A glutamate on one helix of the target, a HigA family addiction module antidote protein, marks the site addressed by this nanobody, placing an acidic side chain beside a patch of aliphatic residues. All structures and binding effects described here are computed, and none has been tested by experiment.

Target sequence: MTTIQGVDPKMIANNLEPAFPTHPGVILKEEIEYRGISQCKLAEQMGIAYSALNEILNGRRPLTEKTALLFEAALGVEVEPLLSLQTRFNIRKMREDVLFQERLNSIRVVYHVNK

Starting nanobody, numbered sequentially along the chain: EVQLVESGGGLVQAGDSLRLSCTASGRSVSNHPTAWFRQAPGKEREFVSVIRLRLGTIDYADSVRGRFSISADSAKNTVYLQMNSLKPEDTAVYYCAVAESLLLRGAGEESAYDHWGQGTQVTVSS

Structure prediction before any mutation:
């Protein structure tokens, strides 16, 4: 059985910058459409509110461990790649947040203070 | 129509390197999981590696980990398999495969993949 490796940027061959990570909900939405599954019926099957499912599938609500396990049960999809992608999406979004970046820079300046 | 064309196979000596290419048409390697499988004489086809650019993941069979490297060039819609430190046991027909599903149920399973190339022969002599 093969073991799962995390993403290594050196293993993606081309000269382009890494793409902005896609919210895993968007990929799930496309997969559901490919399979011909109604969002309404899927929400029923998963035991969650339709609005909660819709928000996840439109990238407005994060995919959590609980909902990822519900998707695994309903669709047979792998949990860990989807959660890893959610984390990468969140980190990239925070790196693009100007106010948060200013806060981080303030912290780094404190650590560079010497005698 | 989905077509996959493998190239780059050949006869090499043990310890050599070889790079295989798989050019896809009709499906994007940027969106669809794209894998390499191989079949040695008298054996069942076995998983080698998969790249899933949309998820940002790469996986390898244990037998090739550390020696083989999968990569992609999205502009050319092409996936590569760099094979280093080749052994006679790596002798096989190598197949490229693409899944219609964006989210695989089992990345190492032949049944997860819907489209296959005709294969390219790799022969590693002692």

In the starting model, that glutamate, target Glu31, forms hydrogen bonds with Ser101 and the backbone of Leu102 in the binder's CDR3 loop, while binder Leu103 lies on the aliphatic patch. From CDR2, Arg52 and Arg54 form salt bridges with target Glu78 and Glu30, respectively. Each trial makes one replacement in the parent, the best design up to that point.

Once T57S is made in CDR2, the binder is predicted to grip the target about as tightly as the parent does. Threonine and serine both only graze target Pro81, so the threonine methyl group appears to contribute little. The pose shifts, and the parent is retained.

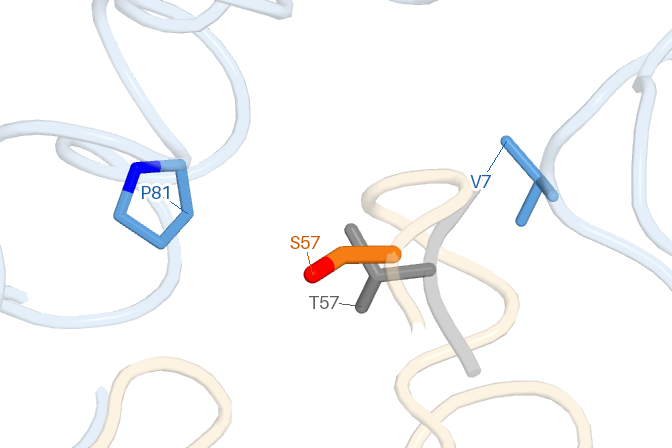
The T57S replacement, with the old side chain in gray, the new one in orange, and target Val7 and Pro81 in blue. These views use one predicted model apiece and draw its polar contacts as dashes; the discussion ignores those that don't recur across predictions.

L55F in CDR2 leaves the binder's predicted hold looser than the parent's. Phenylalanine keeps the backbone hydrogen bond to target Arg88 and adds packing against target Ile27, Pro81, Leu82 and Leu85. The pose shifts, bringing further contacts with target Asn15, Leu16 and Gly76. These gains do not explain the decline, and Leu55 stays.

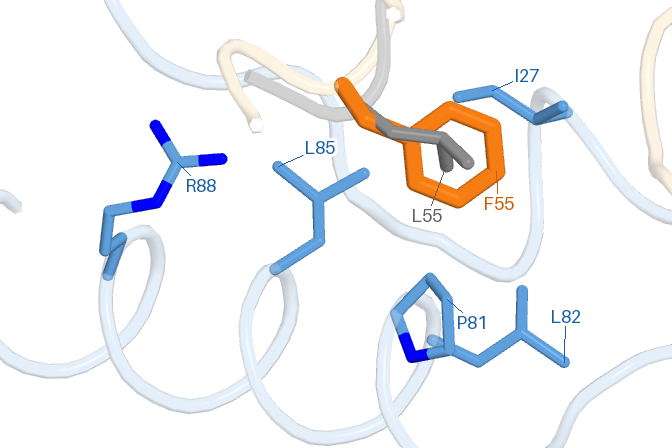
L55F with target Ile27, Pro81, Leu82, Leu85 and Arg88.

In silico, the affinity of the L103R variant declines relative to the parent. This CDR3 leucine nestles among target Ile27, Leu28, Glu31, Val77 and Leu82, whereas arginine only brushes Glu31 and Tyr34. In the shifted pose, binder Leu55 and Leu104 gain packing, but Ser101 and Leu102 lose their hydrogen bonds to target Glu31. A charged group probably suits this largely nonpolar patch poorly, even with an acid nearby.

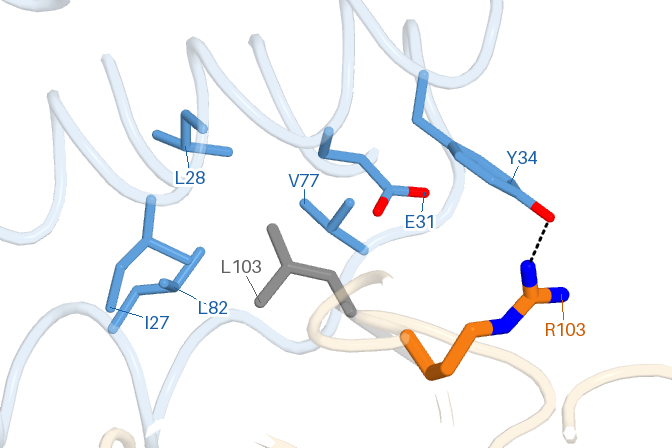
L103R with target Ile27, Leu28, Glu31, Tyr34, Val77 and Leu82.

With T57R in place, the binder is expected to grip the target more tightly than the parent does. Where threonine hardly reaches target Pro81, arginine lies against its ring and forms a salt bridge with target Glu80. The pose shifts, and binder Leu104 gains a backbone-to-backbone hydrogen bond with target Glu78. Arginine's reach and charged tip plausibly account for the gain, and this variant becomes the parent.

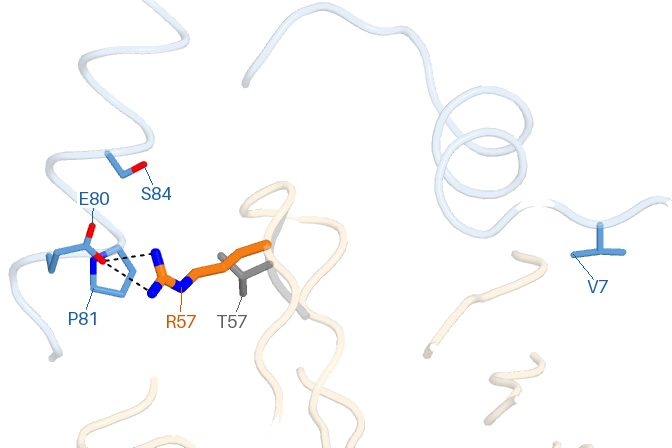
T57R with target Val7, Glu80, Pro81 and Ser84.

D114K in CDR3 leaves the modeled hold essentially as it is in the parent. Neither aspartate nor lysine makes a lasting contact with the target, which may be why the charge reversal is tolerated despite a shift in pose. It is not carried forward.

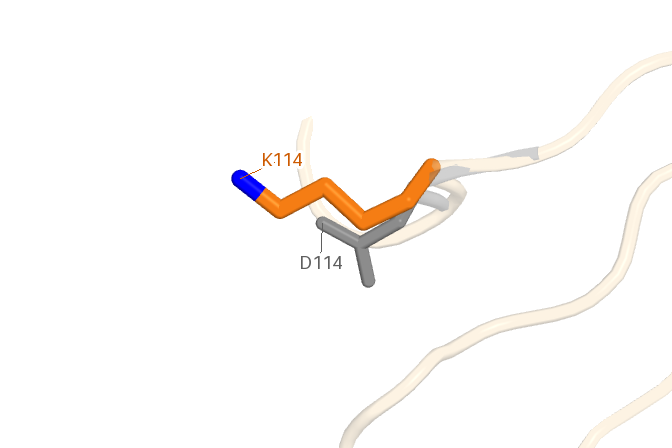
D114K, with no target residue near enough to be drawn.

The computed affinity of the A99R variant falls far below that of the parent. Neither residue at this CDR3 position steadily touches the target, yet the binder adopts a different pose. Direct contacts do not explain the loss. One possibility is that the much larger side chain disturbs the loop that presents binder Ser101, Leu102 and Leu103.

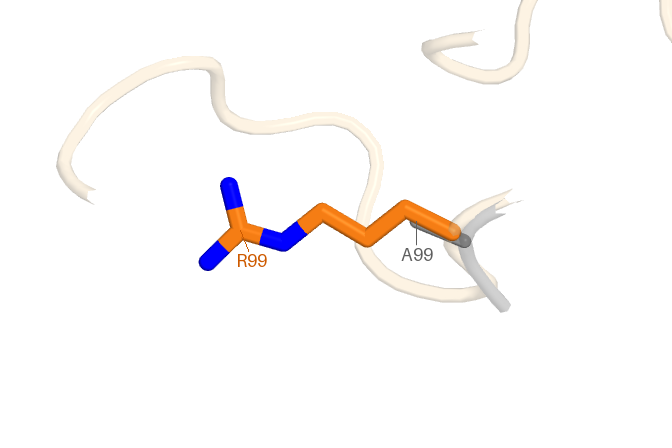
A99R, with the old binder laid onto the new pose and no target residue near enough to be drawn.

Once G56T is made in CDR2, the predicted grip is about as tight as the parent's. Glycine makes only glancing contact with target Arg88, while threonine, in a shifted pose, rests against Leu16 and Pro18 in a target loop. The added packing brings no evident benefit, and Gly56 stays.

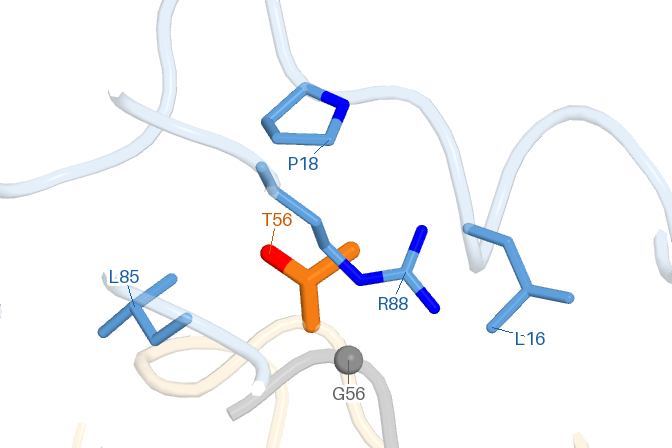
G56T with target Leu16, Pro18, Leu85 and Arg88.

R52Y loosens the binder's predicted hold relative to the parent. The salt bridge to target Glu78 disappears, and tyrosine merely skims target Ile27. As the pose shifts, binder Arg57 leaves target Glu80 and Pro81 to pair with Glu78, and binder Leu104 loses its backbone hydrogen bond. This suggests that Arg52 both satisfies an acidic group and helps position its neighbors.

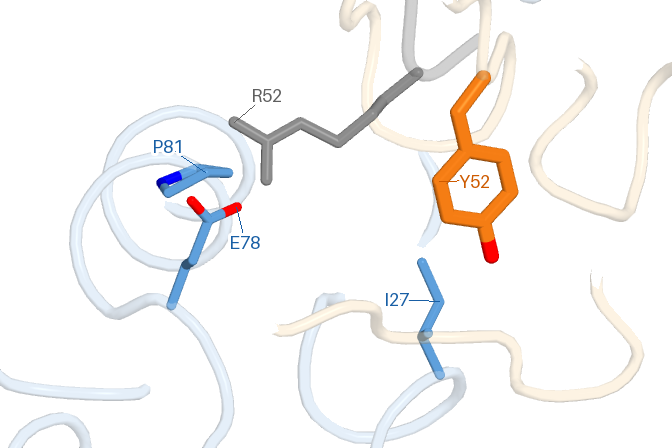
R52Y with target Ile27, Glu78 and Pro81.

In silico, the R57M variant has lower affinity than the parent. Methionine preserves the packing against target Pro81 but, being uncharged, cannot form the salt bridge with target Glu80. A long side chain alone therefore seems insufficient here, and Arg57 is retained.

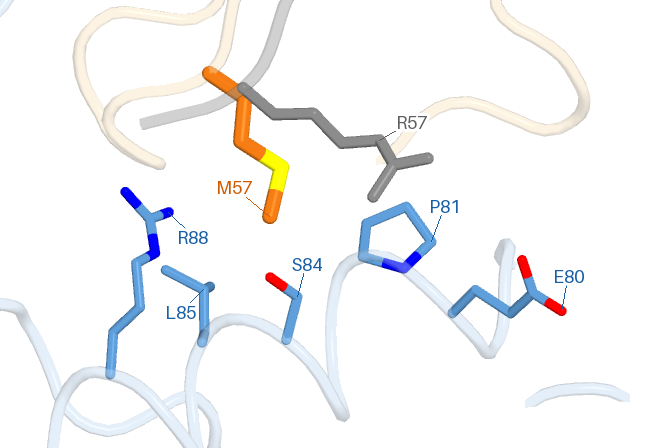
R57M with target Glu80, Pro81, Ser84, Leu85 and Arg88.

After R52P, the binder is predicted to grip the target far more loosely than the parent does. Proline cannot reproduce arginine's salt bridge to target Glu78, and its ring may also distort the CDR2 backbone. The variant cannot be placed reliably on the target, so its contacts are unknown and this explanation is tentative.

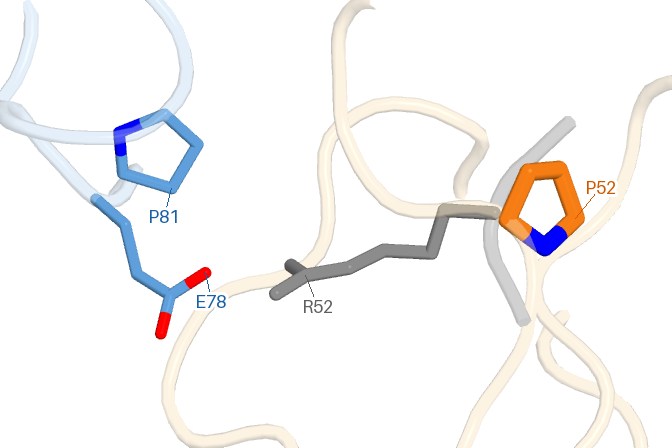
R52P, with the variant laid onto the earlier design's pose beside target Glu78 and Pro81.

R57K leaves the computed hold looser than the parent's. Lysine retains the positive charge and the contact with target Pro81, but the salt bridge to target Glu80 is absent. Together with the threonine, serine and methionine results, this suggests that engaging the glutamate takes arginine's longer reach and broad guanidinium group.

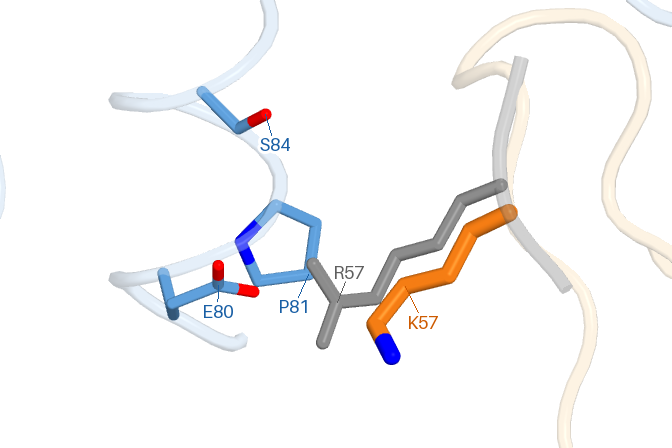
R57K with target Glu80, Pro81 and Ser84.

The modeled affinity of the S101Y variant drops sharply relative to the parent. The CDR3 serine forms a hydrogen bond with target Glu31, whereas tyrosine only grazes target Tyr34. The pose shifts, and binder Arg57 loses its salt bridge with target Glu80. The aromatic ring is probably too large to put its hydroxyl where serine does.

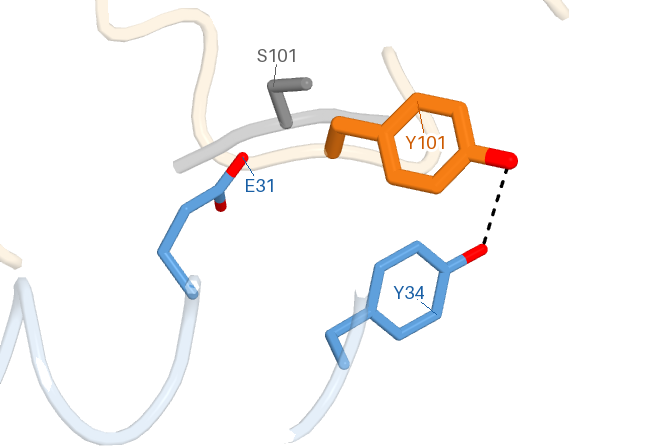
S101Y with target Glu31 and Tyr34.

Once A112G is made in CDR3, the binder is expected to grip the target more tightly than the parent does. Neither alanine nor glycine is in steady contact with the target, so the contacts offer no explanation. Glycine's greater backbone freedom might help the loop settle into its bound shape. The variant, which also carries T57R, becomes the parent.

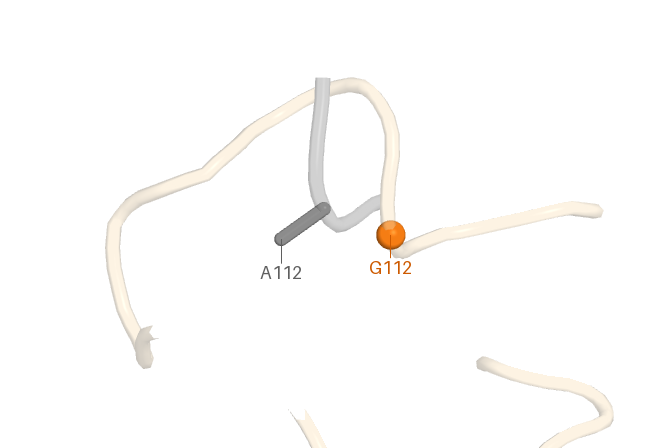
A112G, with no target residue near enough to be drawn.

S111G leaves the predicted hold much the same as the new parent's. The pose shifts, but this CDR3 position has no persistent target contact before or after. The benefit of glycine apparently does not extend to this neighbor, and Ser111 stays.

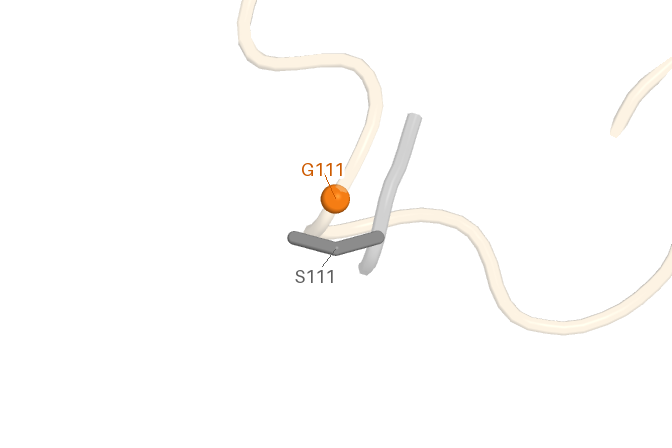
S111G, with no target residue near enough to be drawn.

In silico, the affinity of the L103Q variant declines steeply from that of the parent. Glutamine gives up leucine's packing against target Ile27, Leu28, Glu31, Val77 and Leu82 and finds no stable substitute. In the shifted pose, binder Leu102 also loses its contact with target Glu30 and its hydrogen bond to Glu31. Because glutamine and leucine are similar in size, polarity is the likely cause.

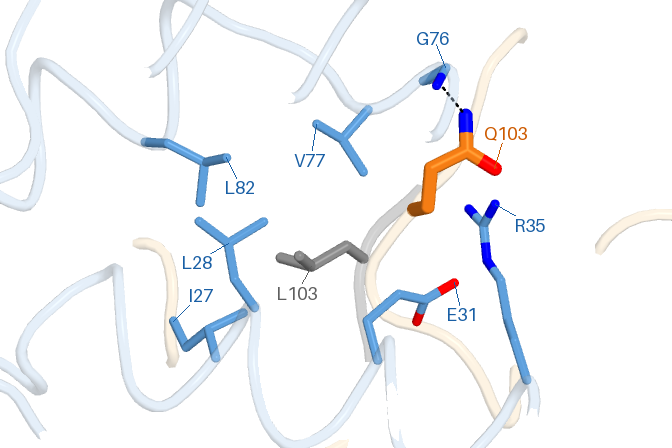
L103Q with target Ile27, Leu28, Glu31, Arg35, Gly76, Val77 and Leu82.

With I58L in CDR2, the binder is predicted to grip about as tightly as the parent. Leucine packs against target Leu16, which isoleucine only brushes. As with G56T, closer contact with this target loop yields no clear gain, and the replacement is not kept.

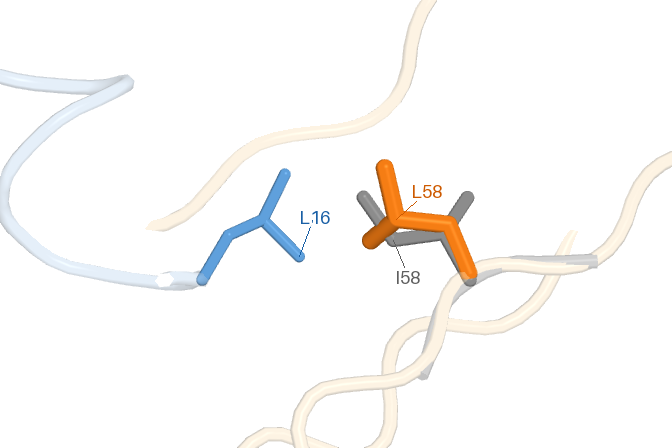
I58L beside target Leu16, with the old binder laid onto the new pose.

R105Y in CDR3 leaves the modeled hold looser than the parent's. Arginine lightly touches target Gly76 and Glu78, while tyrosine lies against Gly76. These contacts do not readily explain the decline, although losing a positive charge near the acidic Glu78 may contribute.

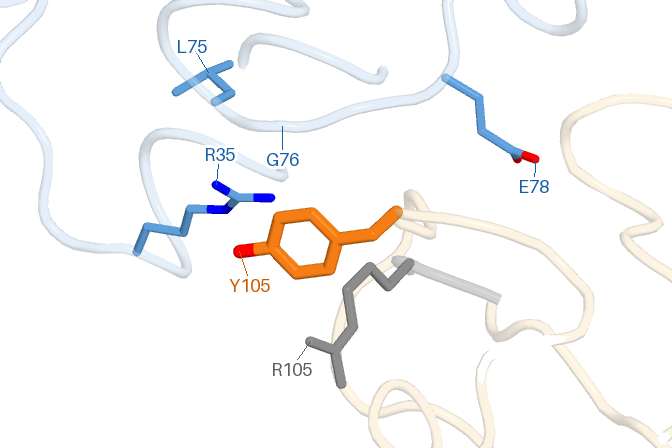
R105Y with target Arg35, Leu75, Gly76 and Glu78.

The computed affinity of the L103F variant is lower than the parent's. Phenylalanine still meets target Ile27, Glu31, Val77 and Leu82 but no longer Leu28. The pose shifts, binder Leu102 loses its packing against target Glu30, and the backbone hydrogen bonds from binder Leu102 to target Glu31 and from binder Leu104 to target Glu78 are lost. The patch thus appears to select for leucine's shape as well as its nonpolar character, and Leu103 stays.

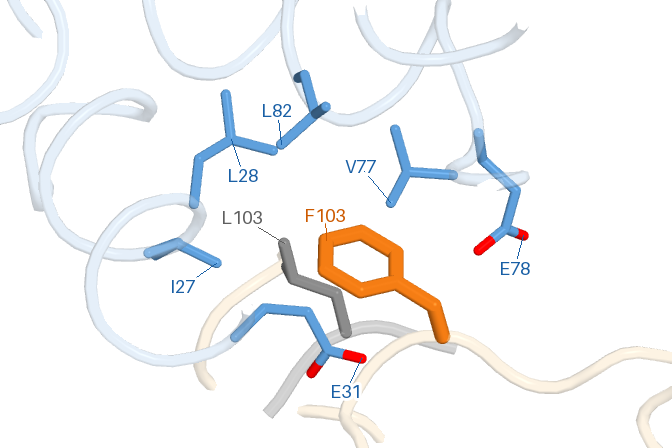
L103F with target Ile27, Leu28, Glu31, Val77, Glu78 and Leu82.

The best design overall carries T57R and A112G. It is predicted to bind more tightly than the starting nanobody, and its interface is modeled with moderate confidence.

Final sequence: EVQLVESGGGLVQAGDSLRLSCTASGRSVSNHPTAWFRQAPGKEREFVSVIRLRLGRIDYADSVRGRFSISADSAKNTVYLQMNSLKPEDTAVYYCAVAESLLLRGAGEESGYDHWGQGTQVTVSS

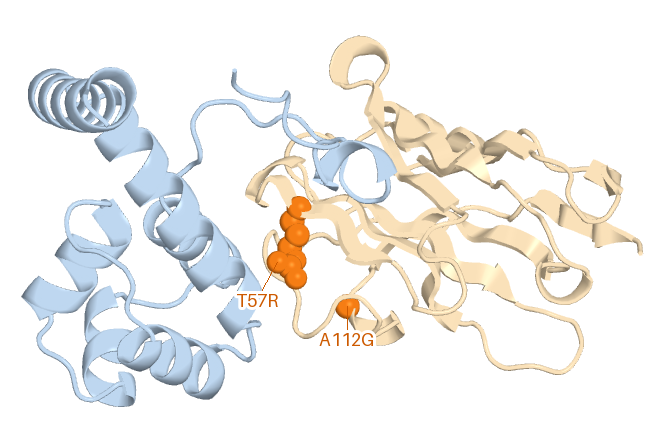
The whole final complex, with the target in pale blue, the binder in pale orange, and the T57R and A112G replacements as orange spheres.

Against this target, the predictions favor a binder that fits the aliphatic patch closely and pairs with the glutamates around it. In CDR3, they favor leucine at position 103 against target Ile27, Leu28, Val77 and Leu82, and a small hydrogen-bonding residue, serine, at position 101 for target Glu31. The backbones of binder Leu102 and Leu104 add hydrogen bonds to target Glu31 and Glu78. In CDR2, they favor arginine at position 52 for target Glu78 and at position 57 for target Glu80 and Pro81. Binder Arg54 also pairs with target Glu30, and binder Glu100 rests on target Tyr34, although no trial varies either. Glycine at binder position 112 is favored for reasons the contacts do not reveal.

The predictions disfavor charged, polar or aromatic substitutes for binder Leu103, bulky residues at positions 99 and 101, phenylalanine at 55, and every tested replacement of the arginines at 52, 57 and 105, including lysine at 57. Extra packing from positions 55, 56 or 58 brings no predicted gain, so preserving the salt bridges, the hydrogen bonds and the fit of Leu103 appears to matter more than enlarging the contact surface.